# Side-chain swaps in a nanobody against a bacterial synthase

The target was bacterial 2-C-methyl-D-erythritol 2,4-cyclodiphosphate synthase.

Target sequence: MRVGIGFDAHRFTPGRPLVLGGVTIPYPLGLAGHSDADVILHALIDALLGAAAAGDIGRYFPPGEERYKGISSLKLLEKTKAILDERGYRVVNVDAVVVLEEPWLSNYRDEMREKIATVLSMDIEEVSIKAKTTEGLGFTGRKEGIAAYSVALLEKVDGGN

Starting nanobody, numbered sequentially along the chain: EVQLVESGGGVVQPGRSLRLSCAASGFTIKSYIMSWVRQAPGKGLEWIGDILTIGSTNYNPSLKSLVTISRDDSTNTLYLQMNSLRAEDTAIYYCAKEDATFLWQFDLWGKGTLVTVSS

Structure prediction before any mutation:
Amino acid sequence: MRVGIGFDAHRFTPGRPLVLGGVTIPYPLGLAGHSDADVILHALIDALLGAAAAGDIGRYFPPGEERYKGISSLKLLEKTKAILDERGYRVVNVDAVVVLEEPWLSNYRDEMREKIATVLSMDIEEVSIKAKTTEGLGFTGRKEGIAAYSVALLEKVDGGN
Amino acid sequence: EVQLVESGGGVVQPGRSLRLSCAASGFTIKSYIMSWVRQAPGKGLEWIGDILTIGSTNYNPSLKSLVTISRDDSTNTLYLQMNSLRAEDTAIYYCAKEDATFLWQFDLWGKGTLVTVSS
């Protein structure tokens, strides 16, 4: 069994949709970045790659490439799954904490879990997403952006019978 | 033989709609990210959109309201629906299979189908 951790943060910006966990959420602001800036999926991708000791999101999906502007993070997650498959891993469970003051995410959490589970070939019960505030502290408490942490557990698919 | 064959192109009037088909053989399109790409005369390649293995679609923002990508797994066929066609939509339209792990690397292309939008 191998564990990985990931972290990501993105600044709020006008004129972009807010995408979290692969779900577009109604809100006046989105997150700035070279992809769709899905902070939950980016943290998750780093956790998955870290558990495989395969590097981080920047190694496989370099920022600043013009052709990657606006790319869906679900697409990046599908690529990450393919990397794990090539290395003989399956995903056991994942857990994420998203840190934000608003918007309220409870109505979207199960859809996020379903999309993540489908891409990673998991049962939805093995995907957990939690939302927390900082009680007004720090950049997330000032509504400047959103942060996410994720952990992932991998196991080697048995090629060593 | 592994191949992609586009069809449905032709001459259409501005404002009309057109559906392109891409028949795949030798592999299962559901197992891969599949894209539509076009090339207008004298221009470079322009990505139109893709469909992920899970069925989610992504579109070039400049074309988002004008196109729809779909997939019929039972016939192993990819579709591009184009609406409200304009003269600037005149191009050769290709379907392409994306590499499993590398972004924007297409390891199989169709021969293309020509769409001409002219009054």

Every structure and outcome here was computed, so each verdict reflects a model's assessment of the interface and not a laboratory measurement.

## CDR2 and the helical face around target K75

The first step was I54Q, in the binder's CDR2. I54 rested against target L74, T118 and V119, and its backbone formed a hydrogen bond to target E78. Predicted affinity was far lower, and the starting design remained the parent, the best design so far and the basis for the next swap. Glutamine kept the backbone bond and still reached T118 and V119, but lost L74. A polar amide was probably a poor match for this largely nonpolar patch.

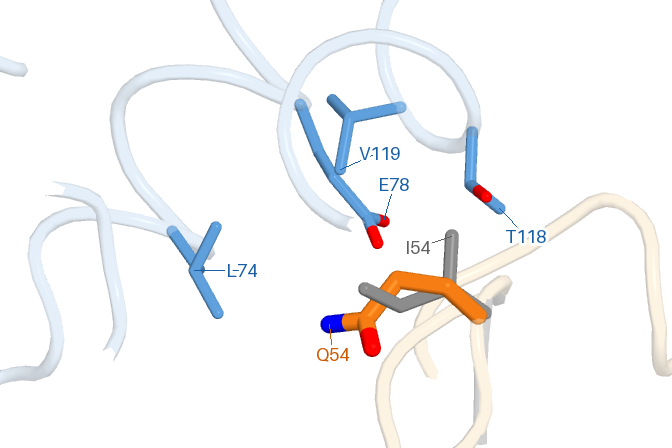
I54Q beside target L74, E78, T118 and V119, with the old side chain in gray, the new one in orange and target residues in blue. Only one of the repeated predictions is pictured each time, with dashes for its possible hydrogen bonds; the discussion ignores those that don't recur across predictions.

Nearby, L52H replaced a leucine that lay against target L74, K75 and E78. This gave a much lower predicted affinity. The variant could not be placed reliably on the target, so its contacts were unknown. Histidine's flat, polar ring may have fitted badly where leucine had met the target's hydrocarbon surfaces.

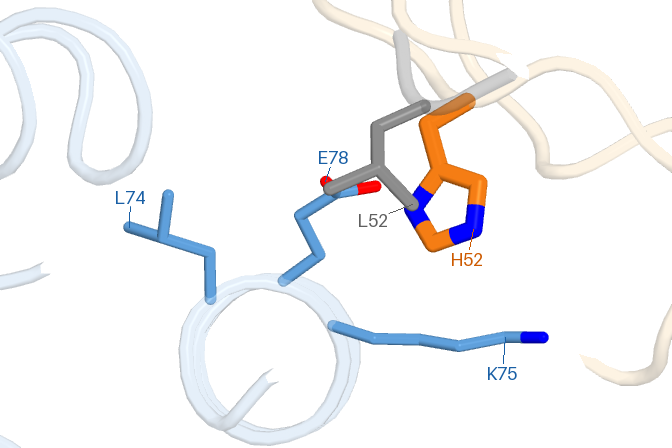
L52H with target L74, K75 and E78.

In CDR3, E98Y exchanged a glutamate that formed salt bridges with target K75 and K79 and also lay along K79. Predicted affinity fell steeply. No dependable binding arrangement emerged, but a bulky, neutral tyrosine cannot form salt bridges, and losing the charge opposite these lysines was a likely cause.

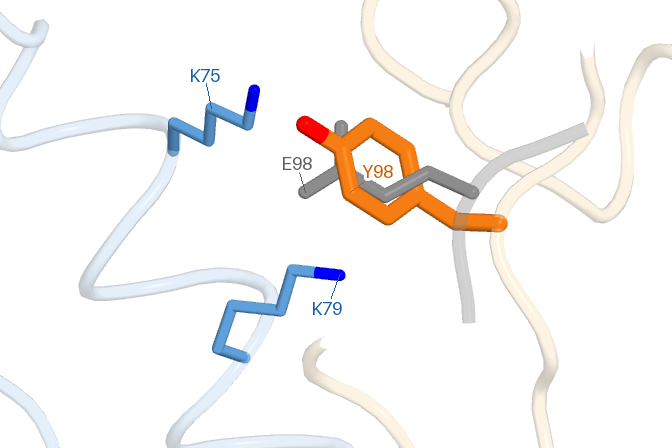
E98Y laid onto the parent's pose, with target K75 and K79.

The next swap, N58V, changed a CDR2 asparagine that only grazed target S72. The variant came out far below the parent in predicted affinity. Valine made closer contact with S72, while binder E98 stopped packing against target K79. A nonpolar group beside a polar serine may have offered little, though these small shifts did not fully explain so large a drop.

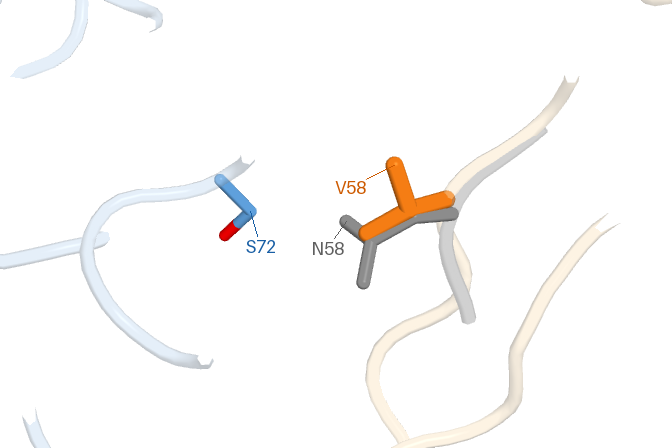
N58V next to target S72.

## CDR3 opposite target K79 and A82

E98D shortened the binder glutamate that paired with target K75 and K79, while preserving its charge. Predicted affinity was lower. Aspartate retained the salt bridges but no longer lay along K79. Elsewhere, binder L103 lost contact with target K75, and binder I33 gained contact with target E78. Taken with the tyrosine result, this suggested that position 98 needed both a negative charge and glutamate's reach.

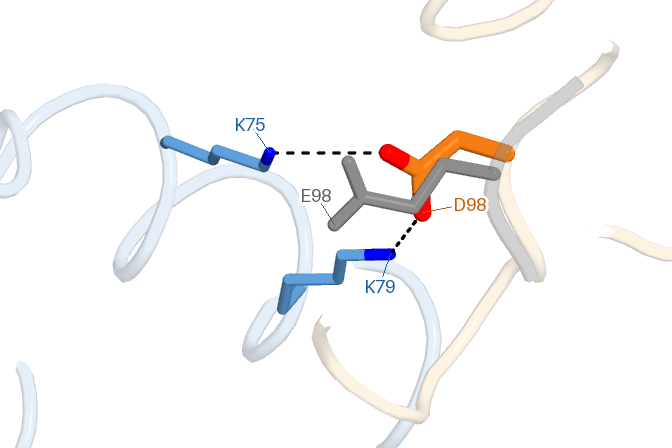
E98D with target K75 and K79.

A100F put an aromatic ring in place of a CDR3 alanine that just brushed target K79 and A82. The result was a far lower predicted affinity. Phenylalanine settled against A82, and binder T101 lost its own contact with that residue. The ring seemed to compete with its neighbor for the same surface, a reason to check what each new contact displaces.

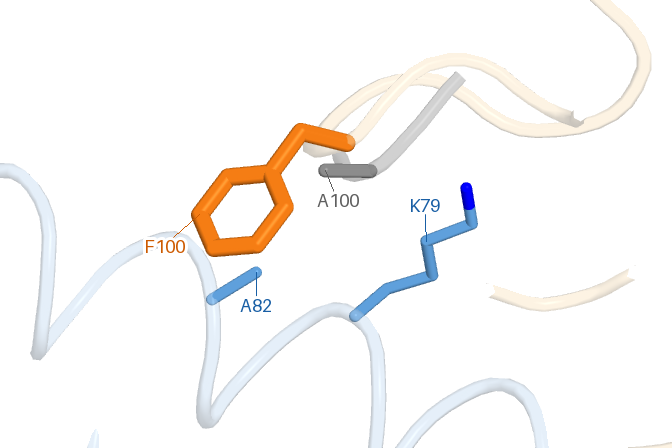
A100F near target K79 and A82.

## CDR2 and the surface around target L74

S56D altered a CDR2 serine that had only marginal contact with target L74. Predicted affinity was higher, and this variant became the parent. The aspartate formed a salt bridge with target K115. The gain probably came from giving a lightly used position a complementary charge, with little existing contact to sacrifice.

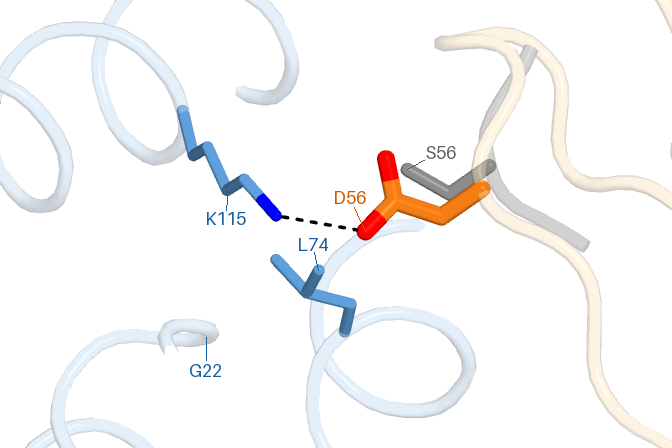
S56D with target G22, L74 and K115.

On the parent carrying D56, L52M replaced the leucine that now touched target L74 and K75. The swap lowered predicted affinity. Methionine kept those contacts and added target E78, while binder T101 lost contact with target E86. Being hydrophobic was evidently not enough here, perhaps because a flexible, unbranched chain filled the space less snugly than leucine.

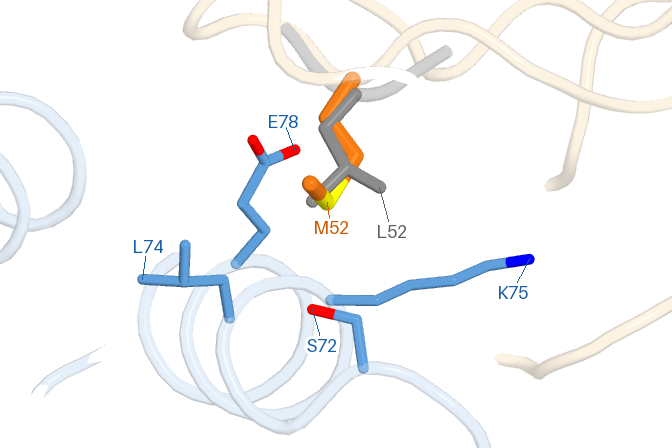
L52M among target S72, L74, K75 and E78.

Next came T53Y, at a threonine that sat against target E78 and hydrogen-bonded to it through both backbone and side chain. Predicted affinity was much lower. Tyrosine kept the backbone bond and the packing, and it also touched target V119 and bonded to its backbone, while binder L52 regained contact with E78. The side-chain bond to E78 was gone, however. Threonine's short, well-placed hydroxyl appeared to be worth more than the added contacts.

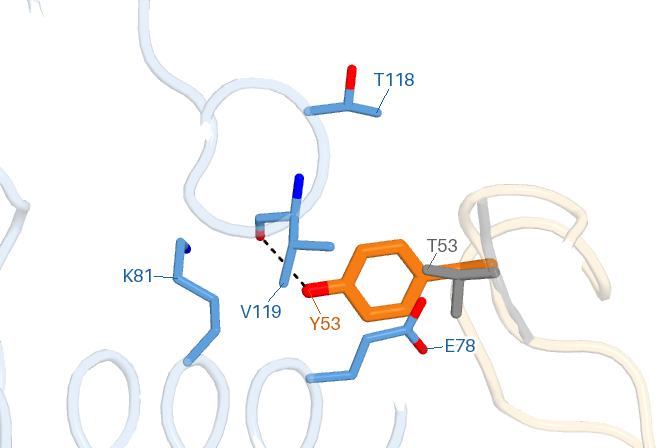
T53Y with target E78, K81, T118 and V119.

## The nonpolar patches under CDR3 and CDR2

L103N changed a CDR3 leucine nestled among target F61, I71, K75, L76 and K79. Predicted affinity went down. Asparagine barely reached K79, and the losses spread along the loop: binder E98 no longer packed against K79, and binder T101 lost target I83 and E86. Leucine likely served as a hydrophobic anchor that also held its neighbors in position.

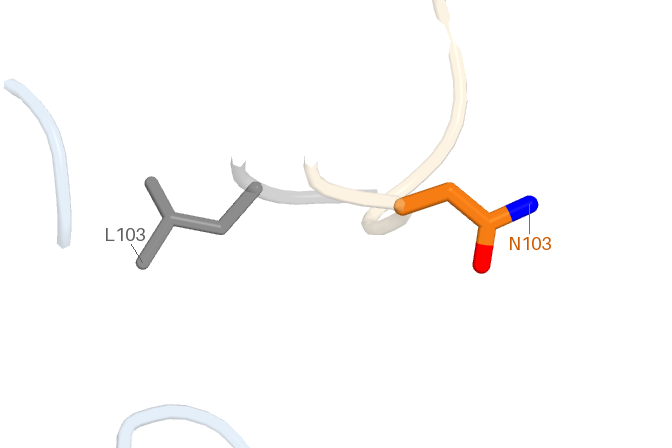
L103N, with the parent laid onto the variant's pose.

Back in CDR2, I54D put an acid in place of the isoleucine that covered target L74, T118 and V119. This left predicted affinity far below the parent's. The modelled complex was too uncertain to read contacts from. Burying a charge on a nonpolar patch is generally costly, and nearby target E78 may have added repulsion.

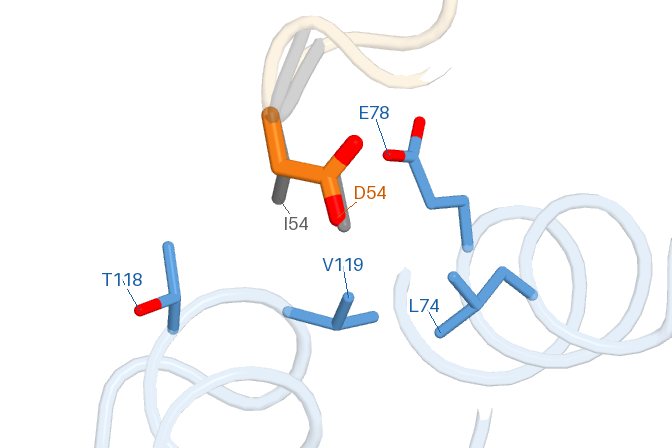
I54D laid onto the parent's pose, with target L74, E78, T118 and V119.

I54W placed a large aromatic side chain on the same patch, where isoleucine also made its backbone bond to target E78. Again, predicted affinity was far lower. Tryptophan still touched target L74, T118 and V119, and binder I33 picked up contact with E78, but the backbone bond disappeared. The ring's bulk may have pushed the loop out of bonding position.

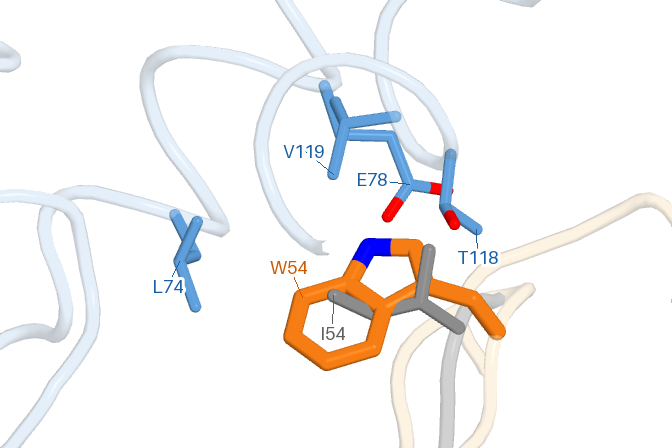
I54W against target L74, E78, T118 and V119.

## The CDR loops around target E78 and K79

In CDR1, I33Q replaced an isoleucine that leaned on target K75. Predicted affinity rose, and Q33 was carried forward with D56. Glutamine stayed against K75, hydrogen-bonded to its backbone and side chain, and also bonded to target E78 and K79. Binder F102 lost its backbone bond to K79. An amide can both donate and accept hydrogen bonds, which probably suited this charged stretch better than a hydrocarbon did.

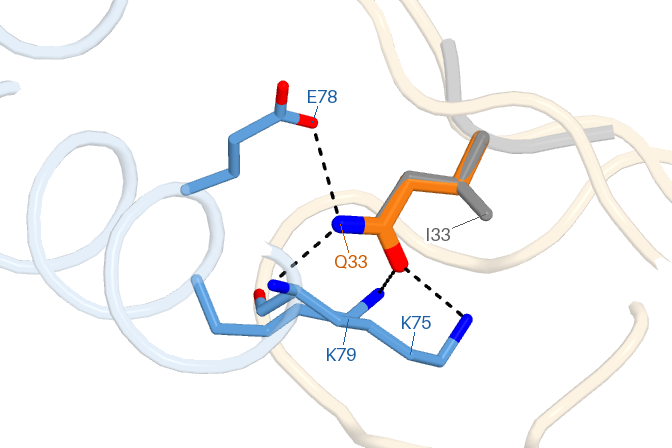
I33Q with target K75, E78 and K79.

The following step, I54F, returned to the isoleucine that packed against target L74, T118 and V119 and bonded to E78. Predicted affinity was lower than that of the new parent. Phenylalanine touched E78, T118 and V119, but lost both L74 and the backbone bond. As with tryptophan, a ring seemed to be the wrong shape for a site that suited a compact, branched side chain.

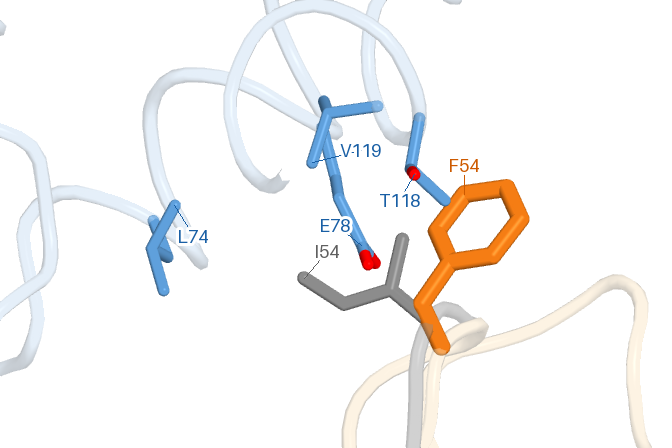
I54F beside target L74, E78, T118 and V119.

F102K exchanged a CDR3 phenylalanine that by now only skimmed target K79. The variant had a higher predicted affinity and took over as the parent. Lysine made just as little contact with K79, but binder framework residue W47 now met target Y68, and binder W104 met target R67. The lysine's own contacts did not explain the gain, which may have come from a small shift in how the binder sat.

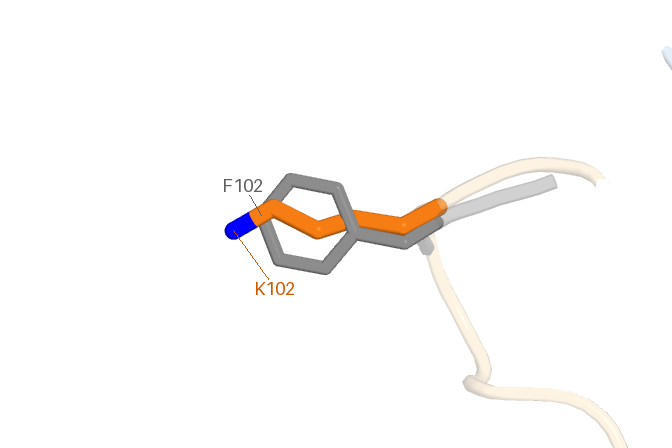
The F102K swap in the binder.

L52H was then tried on the parent carrying Q33, D56 and K102, in which the leucine lay against target L74 and K75. Predicted affinity dropped sharply. As before, no trustworthy placement was found. The swaps accepted elsewhere had apparently not relaxed this position's preference for leucine.

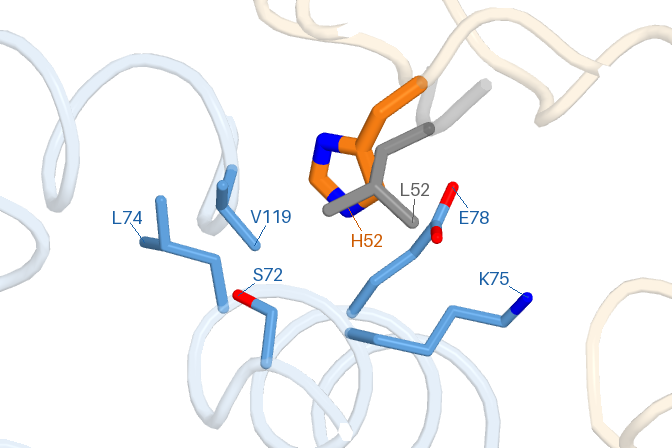
L52H with target S72, L74, K75, E78 and V119.

A100P replaced the alanine at the fringe of target K79 and A82. Predicted affinity was essentially unchanged, and the parent was kept. Proline had only glancing contact with target E78, K79 and A82, and binder Q33 stopped packing against target K75. Set beside the phenylalanine result, this suggested that position 100 tolerated a compact residue but not a bulky one.

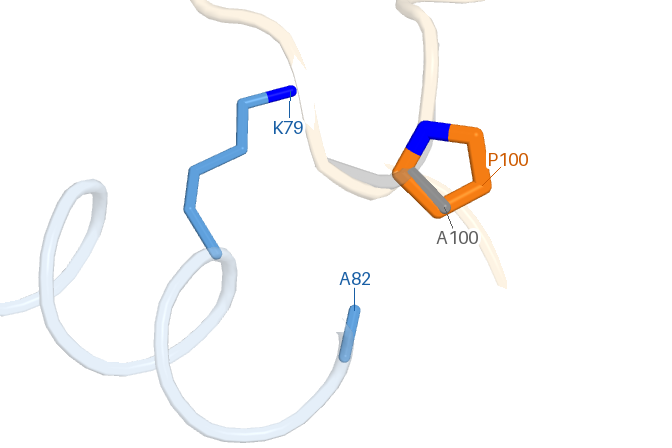
A100P near target K79 and A82.

## The interface as a whole

The best design combined I33Q, S56D and F102K. Its predicted affinity was far higher than that of the starting nanobody, and its interface was modelled with confidence.

Final sequence: EVQLVESGGGVVQPGRSLRLSCAASGFTIKSYQMSWVRQAPGKGLEWIGDILTIGDTNYNPSLKSLVTISRDDSTNTLYLQMNSLRAEDTAIYYCAKEDATKLWQFDLWGKGTLVTVSS

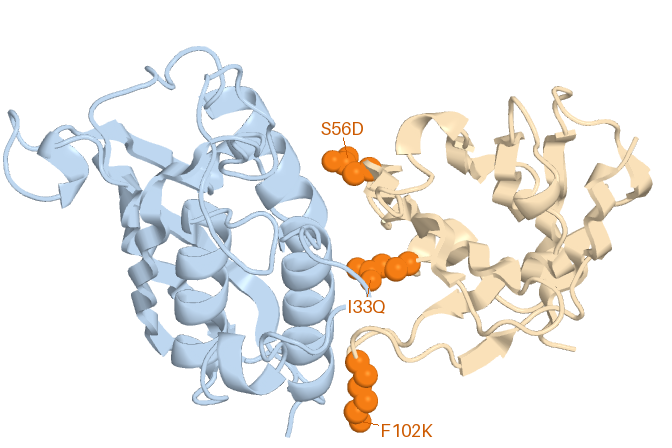
The final complex, with the target in pale blue, the binder in pale orange and the side chains that differ from the start as orange spheres.

The predictions favored a binder that met target K75, E78 and K79 with polar partners of the right length. On the binder, these were acids at D50 and E98 for the lysines, a short hydroxyl side chain at T53 for E78, and an amide at Q33 linking the group. A further acid, D56, paired with target K115.

On the nonpolar patches, the predictions favored branched aliphatic side chains: binder L52 against target L74 and K75, binder I54 against target L74, T118 and V119, and binder L103 among target F61, I71 and L76. Binder T101, W104, W47 and P61 added packing, although they, like D50, were never varied. At the binder's edges, asparagine was preferred to valine at 58, lysine to phenylalanine at 102, and a compact residue at 100.

The swaps to avoid, by these predictions, were polar residues at binder positions 52, 54 and 103, methionine at 52, aromatic rings at 53, 54, 98 and 100, and a shorter acid at 98. Added contact was generally a poor trade when it cost a side-chain hydrogen bond or displaced a neighbor's packing.